# Interface mutations in a minibinder against a bacterial acyl-CoA thioesterase

The starting design, a 94-residue minibinder, lay with its fifth strand along a strand of a bacterial acyl-CoA thioesterase and its two helices against the neighbouring surface. All structures and binding outcomes were computed, and none was measured.

Target sequence: MATIRRSPAPTTRASTPRSSRFRSAGKELPSGGGVMGGPDERAERPVLESLFRFSHGHRVRYDEVDAQGIVGNASWLNLLQLGRIEYLRYLGLMLEGGTGTPVQAVVRRVVVDYLAPARFDDPLSIRLRTAHLGHRSARLEYLVDNVDTGLRPVRAETVIVCVEMATMRSLPWPEFWRQRVLELEGENVRVGQG

Starting binder sequence: MVERSLTIDGRDIDATATNPDSPNTVRALMRINDGGLIYEVDIRQTTGPDGNRLVIDLSGPNDEESILAITRVTPEYLLKLARLLDELARELNS

Here is the predicted structure of the unmutated complex.
Amino acid sequence: MATIRRSPAPTTRASTPRSSRFRSAGKELPSGGGVMGGPDERAERPVLESLFRFSHGHRVRYDEVDAQGIVGNASWLNLLQLGRIEYLRYLGLMLEGGTGTPVQAVVRRVVVDYLAPARFDDPLSIRLRTAHLGHRSARLEYLVDNVDTGLRPVRAETVIVCVEMATMRSLPWPEFWRQRVLELEGENVRVGQG
Amino acid sequence: MVERSLTIDGRDIDATATNPDSPNTVRALMRINDGGLIYEVDIRQTTGPDGNRLVIDLSGPNDEESILAITRVTPEYLLKLARLLDELARELNS
């Protein structure tokens, strides 16, 4: 149970949003010249990253690594949860008094791809977005990058379910929850019936 | 196939680990008795040259109990279950 009753006050989360258009467009290969190479190989990564409008910085701690100094699989689950908490805090969706029926987002499914190691003291960028917003559930996506090396230790997704704490039953996302997610994610979120 | 019964944080676990489709995938089906609330955690780990994938699914015997189960399995508890999977995988592949 992770009910938090604090108002989101700090702006410490809004750190360094990437300047979007200028860097992506101006630096890519000229398509026709040395031949675009025809392939789409370079387009996939910048497009994927452009879907994410929220990031949280985290420096790997001593208690998050194993004896070889590498972040273990279980520690990654905790780091993803921390990123999710900061994402919800940024959206103003941590429990607030006077906002109607209290709800929480609880995790039903986790998928984690472990793509590269991360080590003690590595500076990580944890990007998070709502990729699909259903009626009673949502799918969140995560990209975890090592700021120093440029490698991506983790890519993940979770399915969360909206739960009313008084009854422990699922319910539709409250309108204010949906509104806050849509305000951040805009056209980058798929809205479904589920 | 490896079977193990143990208790973690007061919850009794019956775990069965297998390689369902290939030796690169370990699946542990963990049936948990949490003070009478019965639920399942289905954890699979696939290893490969491009990295490893972990999939965790939580369920109960019906919709209401599934919701109760997912509220009881905190991220901290999932971490303990993931460590159990690692132990079962080593035993299964030994």
């Amino acid at each position: 149970m992770a009910t938090i009753r604090r108002s989101p006050a700090p702006t410490t989360r809004a750190s360094t949003p990437r300047s979007s258009r200028f860097r992506s467009a101006g630096k890519e290969l000229p398509s026709g010249g040395g031949v675009m190479g025809g392939p789409d190989e370079r387009a996939e990564r910048p497009v994927l990253e452009s879907l994410f409008r929220f990031s949280h910085g985290h420096r790997v701690r001593y208690d998050e690594v194993d004896a070889q100094g590498i972040v273990g699989n279980a520690s990654w689950l905790n780091l993803l949860q921390l990123g999710r908490i900061e994402y919800l805090r940024y959206l103003g969706l941590m429990l607030e008094g006077g906002t109607g029926t209290p709800v929480q987002a609880v995790v039903r499914r986790v998928v984690v791809d472990y793509l590269a190691p991360a080590r003690f003291d590595d500076p990580l960028s944890i990007r998070l977005r709502t990729a699909h917003l259903g009626h009673r559930s949502a799918r969140l996506e995560y990209l975890v990058d090592n700021v120093d090396t440029g490698l991506r230790p983790v890519r993940a997704e979770t399915v969360i379910v909206c739960v009313e704490m008084a009854t422990m039953r699922s319910l539709p996302w409250p309108e204010f929850w949906r509104q806050r997610v849509l305000e951040l994610e805009g056209e980058n979120v798929r809205v479904g019936q589920g | 196939m490896v079977e193990r019964s143990l208790t973690i944080d007061g919850r009794d676990i019956d775990a069965t680990a297998t390689n369902p489709d290939s030796p690169n995938t370990v699946r542990a089906l963990m049936r948990i008795n949490d003070g009478g609330l019965i639920y399942e955690v289905d954890i699979r780990q696939t290893t490969g040259p491009d990295g490893n994938r972990l999939v965790i699914d939580l369920s109960g015997p019906n919709d209401e109990e599934s919701i109760l189960a997912i509220t009881r399995v905190t991220p901290e508890y999932l971490l303990k279950l993931a460590r159990l999977l690692d132990e079962l995988a080593r035993e299964l592949n030994s």

Binder residues N52, L54, I56 and L58 formed backbone hydrogen bonds with target Y114, V112, V110 and R108, respectively. Salt bridges joined binder R53, D57 and E64 to target D113, R109 and R169. The binder's first helix set I67, I70 and T71 against a patch including target V106, V161, V163 and M168, and its second helix rested on target A74 and Q81. All mutations were in the binder, and each mutant was built on and compared with the incumbent, the best design up to that point.

Mutant 1. L54E, D57R and E64D were combined. Binder L54 had packed against target L77 and Y114, while D57 and E64 had paired with target R109 and R169. Weaker binding was computed for this set. In a shifted pose, binder E54 hydrogen-bonded to target Y114 but lost target L77, binder R57 faced the like charge of target R109, and binder D64 kept the salt bridge. Repulsion and lost hydrophobic packing probably contributed, although neither was isolated.

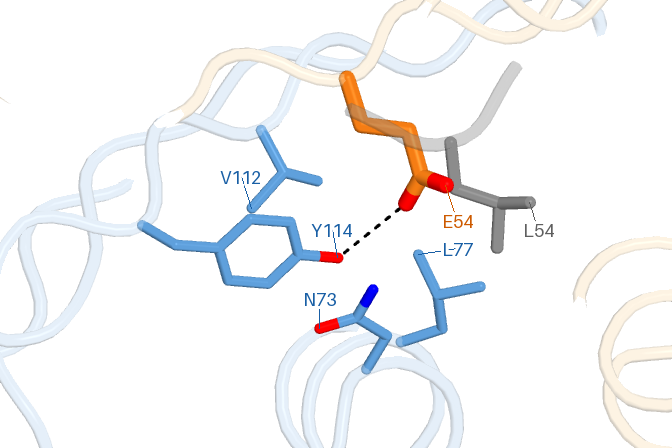
L54E beside target N73, L77, V112 and Y114, with the old side chain gray, the new one orange and target residues blue. Only one of the repeated predictions is pictured each time, with dashes for its possible hydrogen bonds; the text goes by what most predictions agree on, which may be fewer bonds.

Mutant 2. L58I altered the strand residue whose backbone bonded to target R108. In its presence, predicted binding appeared greatly diminished, and no reliable pose emerged. Isoleucine branches closer to the backbone than leucine and may have fitted poorly in this particular sequence, but there were no contacts to confirm this.

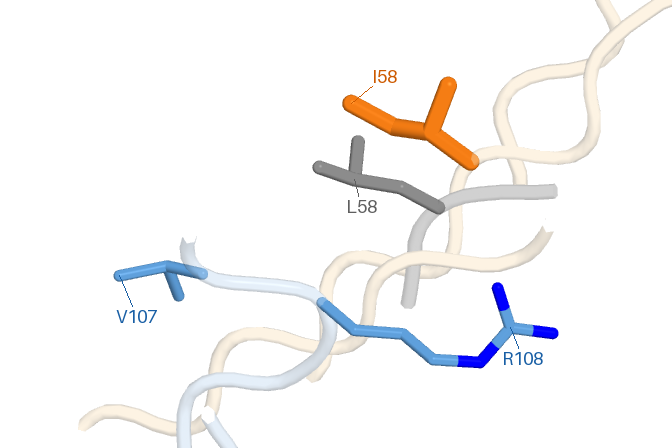
L58I laid onto the incumbent's pose, near target V107 and R108.

Mutant 3. L58D put a carboxylate at the same position opposite target R108. With it, the model suggested, the binder might well bind far less avidly. The complex could not be placed with confidence. Aspartate is a poor strand former and costly to bury, so it may have disrupted the strand pairing.

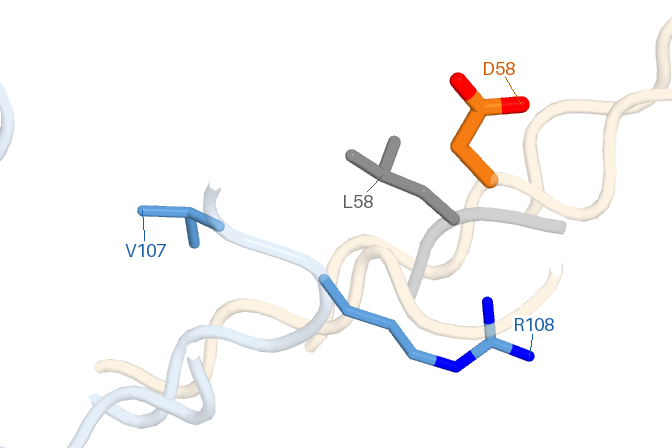
L58D laid onto the incumbent's pose, near target V107 and R108.

Mutant 4. The binder was changed by L58D and L68M. Its L58 had bonded to target R108, and L68, in the first helix, had only grazed target M168. What followed for predicted binding was severe impairment, with no dependable pose. L58D alone had done the same, so methionine offered no evident rescue and its own effect remained unknown.

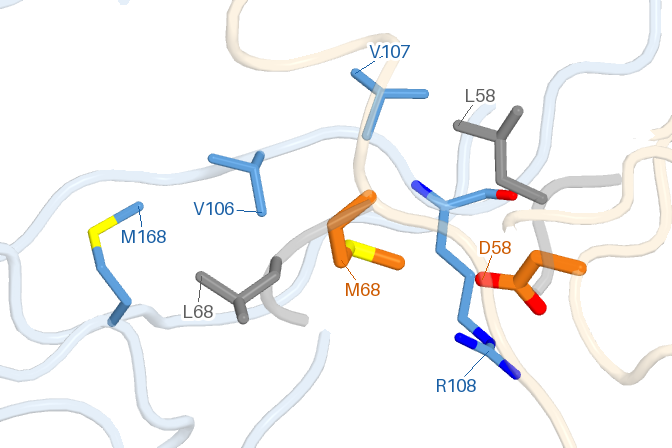
L58D and L68M laid onto the incumbent's pose, with target V106, V107, R108 and M168.

Mutant 5. D50I replaced a loop aspartate that had made marginal contact with target L115. The mutant's predicted affinity decreased sharply, and its placement was uncertain. So slight a contact did not explain the loss. Aspartate often stabilises turns, and it may have shaped the loop leading into the pairing strand.

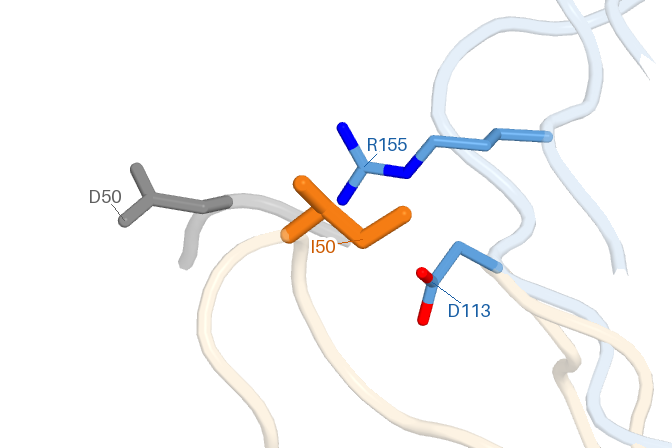
D50I laid onto the incumbent's pose, with target D113 and R155.

Mutant 6. I56D was paired with I70M. Binder I56 had packed against target L77 and V110, and binder I70 against target V106, R108 and V161. Much weaker binding was computed for the pair, and no trustworthy pose was obtained. A charge forced against hydrophobic residues was a plausible cause, though the more flexible methionine could also have contributed.

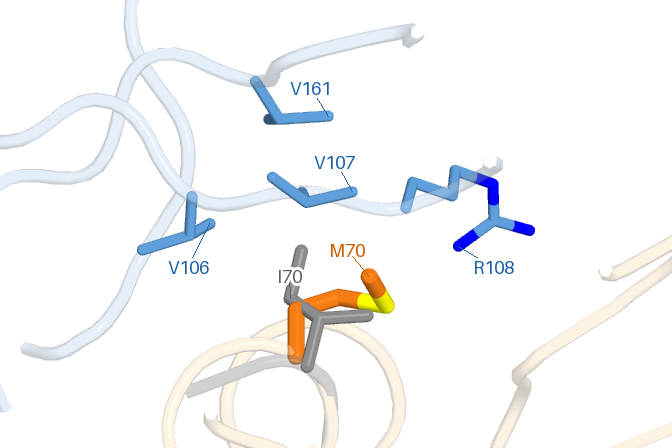
I70M laid onto the incumbent's pose, among target V106, V107, R108 and V161.

Mutant 7. D57W and I70V changed the salt-bridge partner of target R109 and the helix residue resting on target V106, R108 and V161. In their presence, modelled binding appeared greatly diminished, and the pose was unresolved. Tryptophan could not supply the negative charge and valine would fill less space, so either might have been responsible. The starting design remained the incumbent.

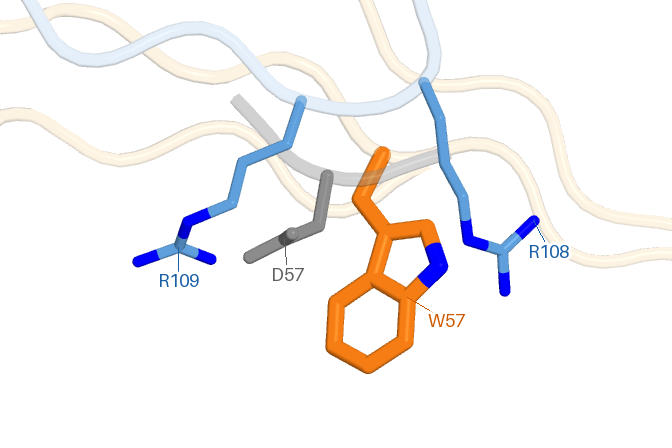
D57W laid onto the incumbent's pose, beside target R108 and R109.

Mutant 8. N52S, V55Y and A82V were made together. Binder N52 had bonded to and packed against target Y114, V55 had rested on target V111, and A82 had scarcely reached target L77. The prediction was that this binder might well bind more avidly, and it became the incumbent. As the pose shifted, binder S52 kept the backbone bond, while Y55 lay against target R109 and V111 and hydrogen-bonded to the arginine. Binder V82 packed against target A74 and L77. Fuller coverage of these hydrophobic side chains may have helped, but no mutation could be credited individually.

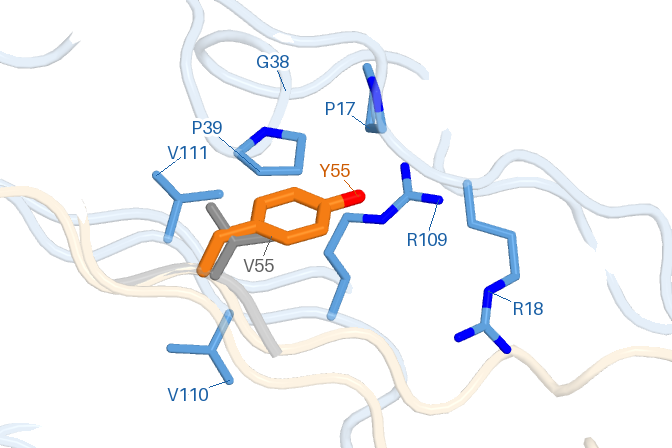
V55Y, with the old binder laid onto the new pose, near target residues including G38, P39, R109 and V111.

Mutant 9. The binder was changed by L58I and D63E. Its L58 had both bonded to and packed against target R108, whereas D63, in the first helix, had lacked a stable contact. What followed for predicted binding was enhancement, and both mutations were carried forward. In the shifted pose, binder I58 kept only the backbone bond, and E63 formed a salt bridge with target R108. Binder E64 gained a bridge to target R169, and binder T71 met target V163. Glutamate's extra reach probably suited the arginine. Since L58I alone had fared badly in mutant 2, its effect seemed to depend on the surrounding sequence.

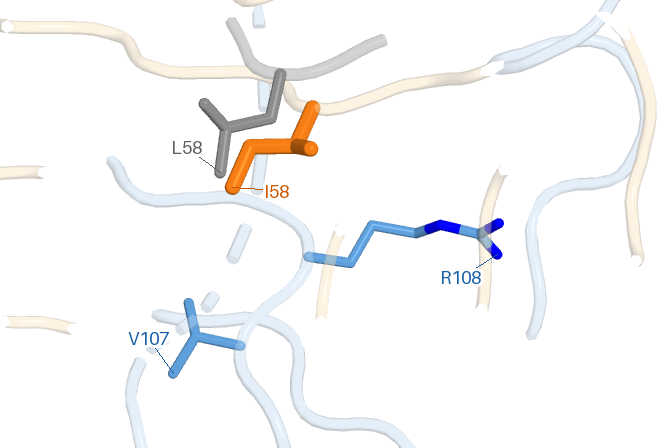
L58I beside target V107 and R108.

Mutant 10. R53V, P61F and E63W were combined. Binder R53 had touched target V111 and paired with target D113, close to the like charge of target R155. Binder E63 had paired with target R108, and loop residue P61 had no persistent contact. Predicted affinity decreased steeply, leaving no credible pose. Removal of the salt bridges was a likely cause, although replacing proline might also have loosened the loop.

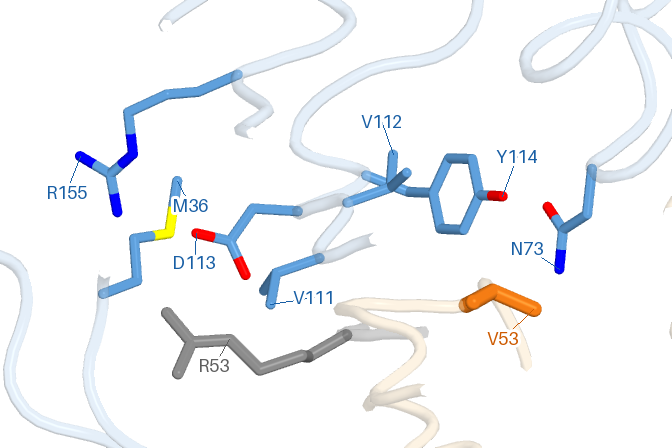
R53V laid onto the incumbent's pose, near target residues including V111, D113 and R155.

Mutant 11. S22D changed a loop residue with no regular target contact, and S52V changed the backbone partner of target Y114. Essentially unaltered binding was computed, and the incumbent was retained. Binder V52 kept the bond and added packing against target Y114, while binder D22 remained unengaged. The pose moved, and binder E64 lost its bridge to target R169. Position 52 probably tolerated the exchange because its hydrogen bond used the backbone.

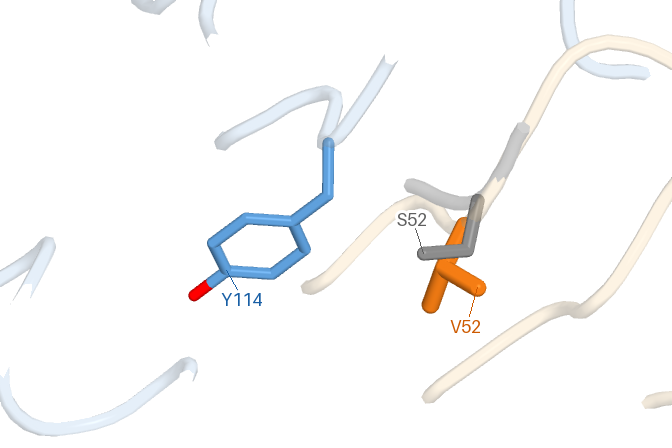
S52V beside target Y114.

Mutant 12. Y39W and S59T altered residues in the binder's fourth and fifth strands, neither in sustained contact with the target. In their presence, predicted binding appeared diminished. The pose shifted, but neither new residue engaged the target, so the contacts did not explain the result. The added bulk may have disturbed the binder's own packing.

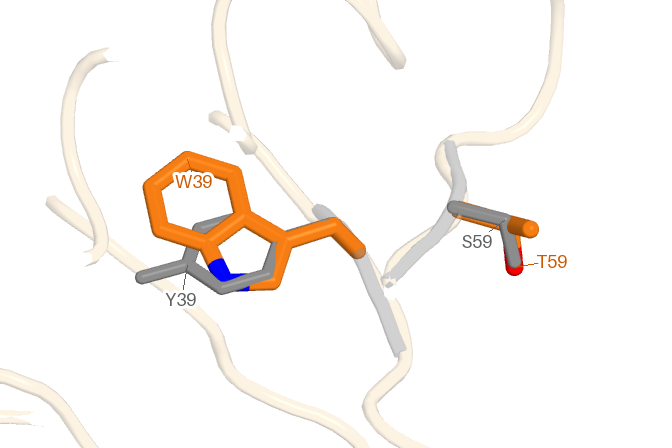
S59T and Y39W, with the old binder laid onto the new pose and no target residue close enough to draw.

Mutant 13. R44T, Y55S and P61Y were introduced. Binder R44 had rested on target P39, binder Y55 had covered target G38, P39, R109 and V111, and binder P61 had no lasting contact. By prediction, this binder might well bind much as before, and the incumbent stayed. Its T44 and Y61 held no stable contacts, and S55 only brushed target V110 and V111. In the shifted pose, binder L54 left target L77, but binder D57 and V82 gained packing against target R109 and A74, respectively, perhaps offsetting the losses.

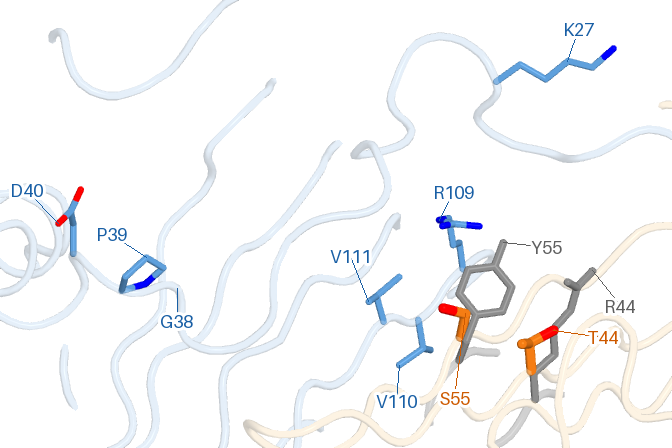
Y55S and R44T near target residues including G38, P39, R109, V110 and V111.

Mutant 14. The binder was changed by E40Q and Y55F. Its E40 had no consistent target contact, and Y55 had lain against target G38, P39, R109 and V111. What followed for predicted binding was little net effect, and neither mutation was kept. Binder F55 preserved that packing and Q40 stayed unengaged, while E64 lost its bridge to target R169 as the pose moved. The tyrosine hydroxyl therefore seemed dispensable.

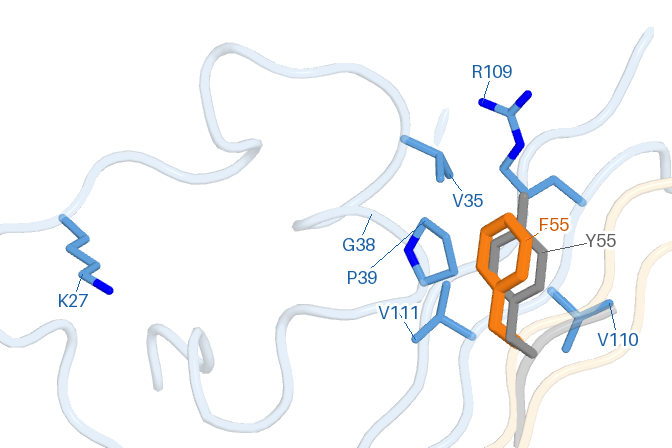
Y55F near target residues including G38, P39, R109 and V111.

Mutant 15. L85Y replaced a second-helix leucine that had no stable contact with the target. Predicted affinity increased, and the mutant became the incumbent. Binder Y85 only grazed target N73, but the pose shifted, and binder L54, I56 and L79 gained packing against target N73, L77 and N78, respectively. Binder L54, E64 and T71 lost their respective interactions with target L77, R169 and M168. The benefit was probably indirect, with the larger ring reseating the binder against the target helix.

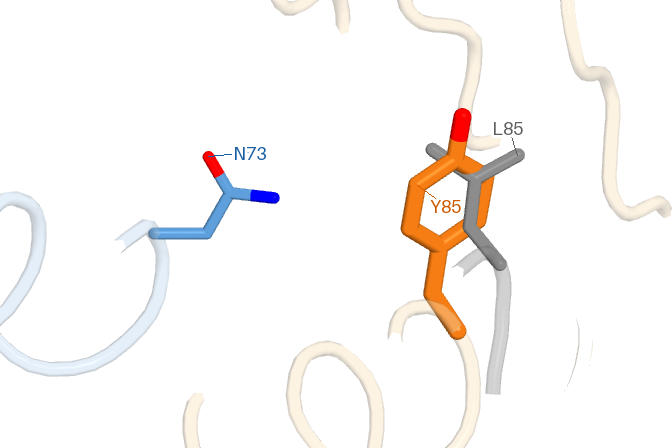
L85Y beside target N73.

Mutant 16. R44V was combined with Y55V. Binder R44 had no regular contact in this incumbent, while Y55 had hydrogen-bonded to target R109 and packed against it and target V111. Roughly unaltered binding was computed, and the incumbent stood. Binder V55 kept only the contact with target V111, and V44 held none steadily. With a shift in pose, binder D57 gained packing against target R109, and binder R53 lost its packing against target R42. The result suggested that a ring at position 55 was not essential.

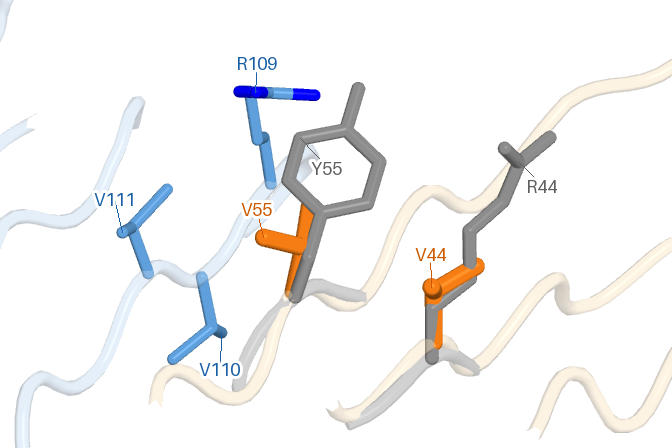
Y55V and R44V, with the old binder laid onto the new pose, beside target R109, V110 and V111.

The best design overall was mutant 15, which carried N52S, V55Y, L58I, D63E, A82V and L85Y. It was predicted to bind far better than the starting design, and its interface was modelled with confidence.

Final binder sequence: MVERSLTIDGRDIDATATNPDSPNTVRALMRINDGGLIYEVDIRQTTGPDGSRLYIDISGPNEEESILAITRVTPEYLLKLVRLYDELARELNS

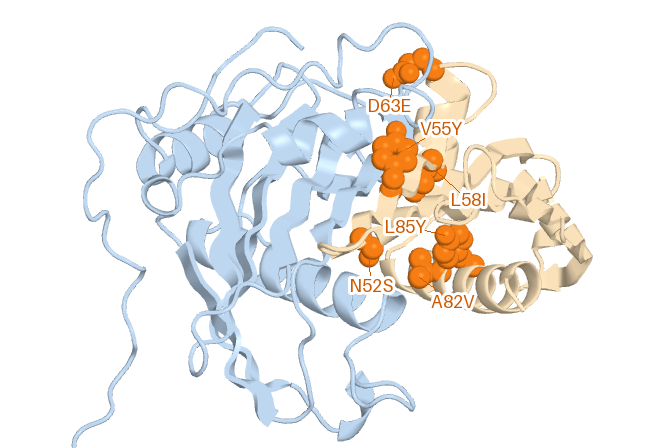
The whole final complex, with the target pale blue, the binder pale orange and side chains that differ from the start as orange spheres.

For this target, the predictions favored a binder strand, residues 52 to 58, paired through its backbone with target R108 to Y114. They favored hydrophobic side chains at binder positions 54 and 56 and complementary charges nearby: arginine at 53 for target D113, aspartate at 57 for target R109 and glutamate at 63 for target R108. The preferred helices set binder I67 and I70 against the patch around target V106, V161 and R169, and binder L79 and V82 against target A74 and L77, with tyrosine at 85 near target N73. Most of these preferences were inferred from combined mutations or from contacts, and only the gain from L85Y was isolated.

Binder positions 52 and 55 accepted varied side chains, and the salt bridge to target R169 appeared optional. Position 58 suited leucine or, depending on context, isoleucine. The predictions disfavored designs that put acidic residues at binder positions 54, 56 or 58, removed or reversed the charges at 53, 57 or 63, replaced the loop aspartate at 50 with isoleucine, or enlarged residues 39 and 59 together.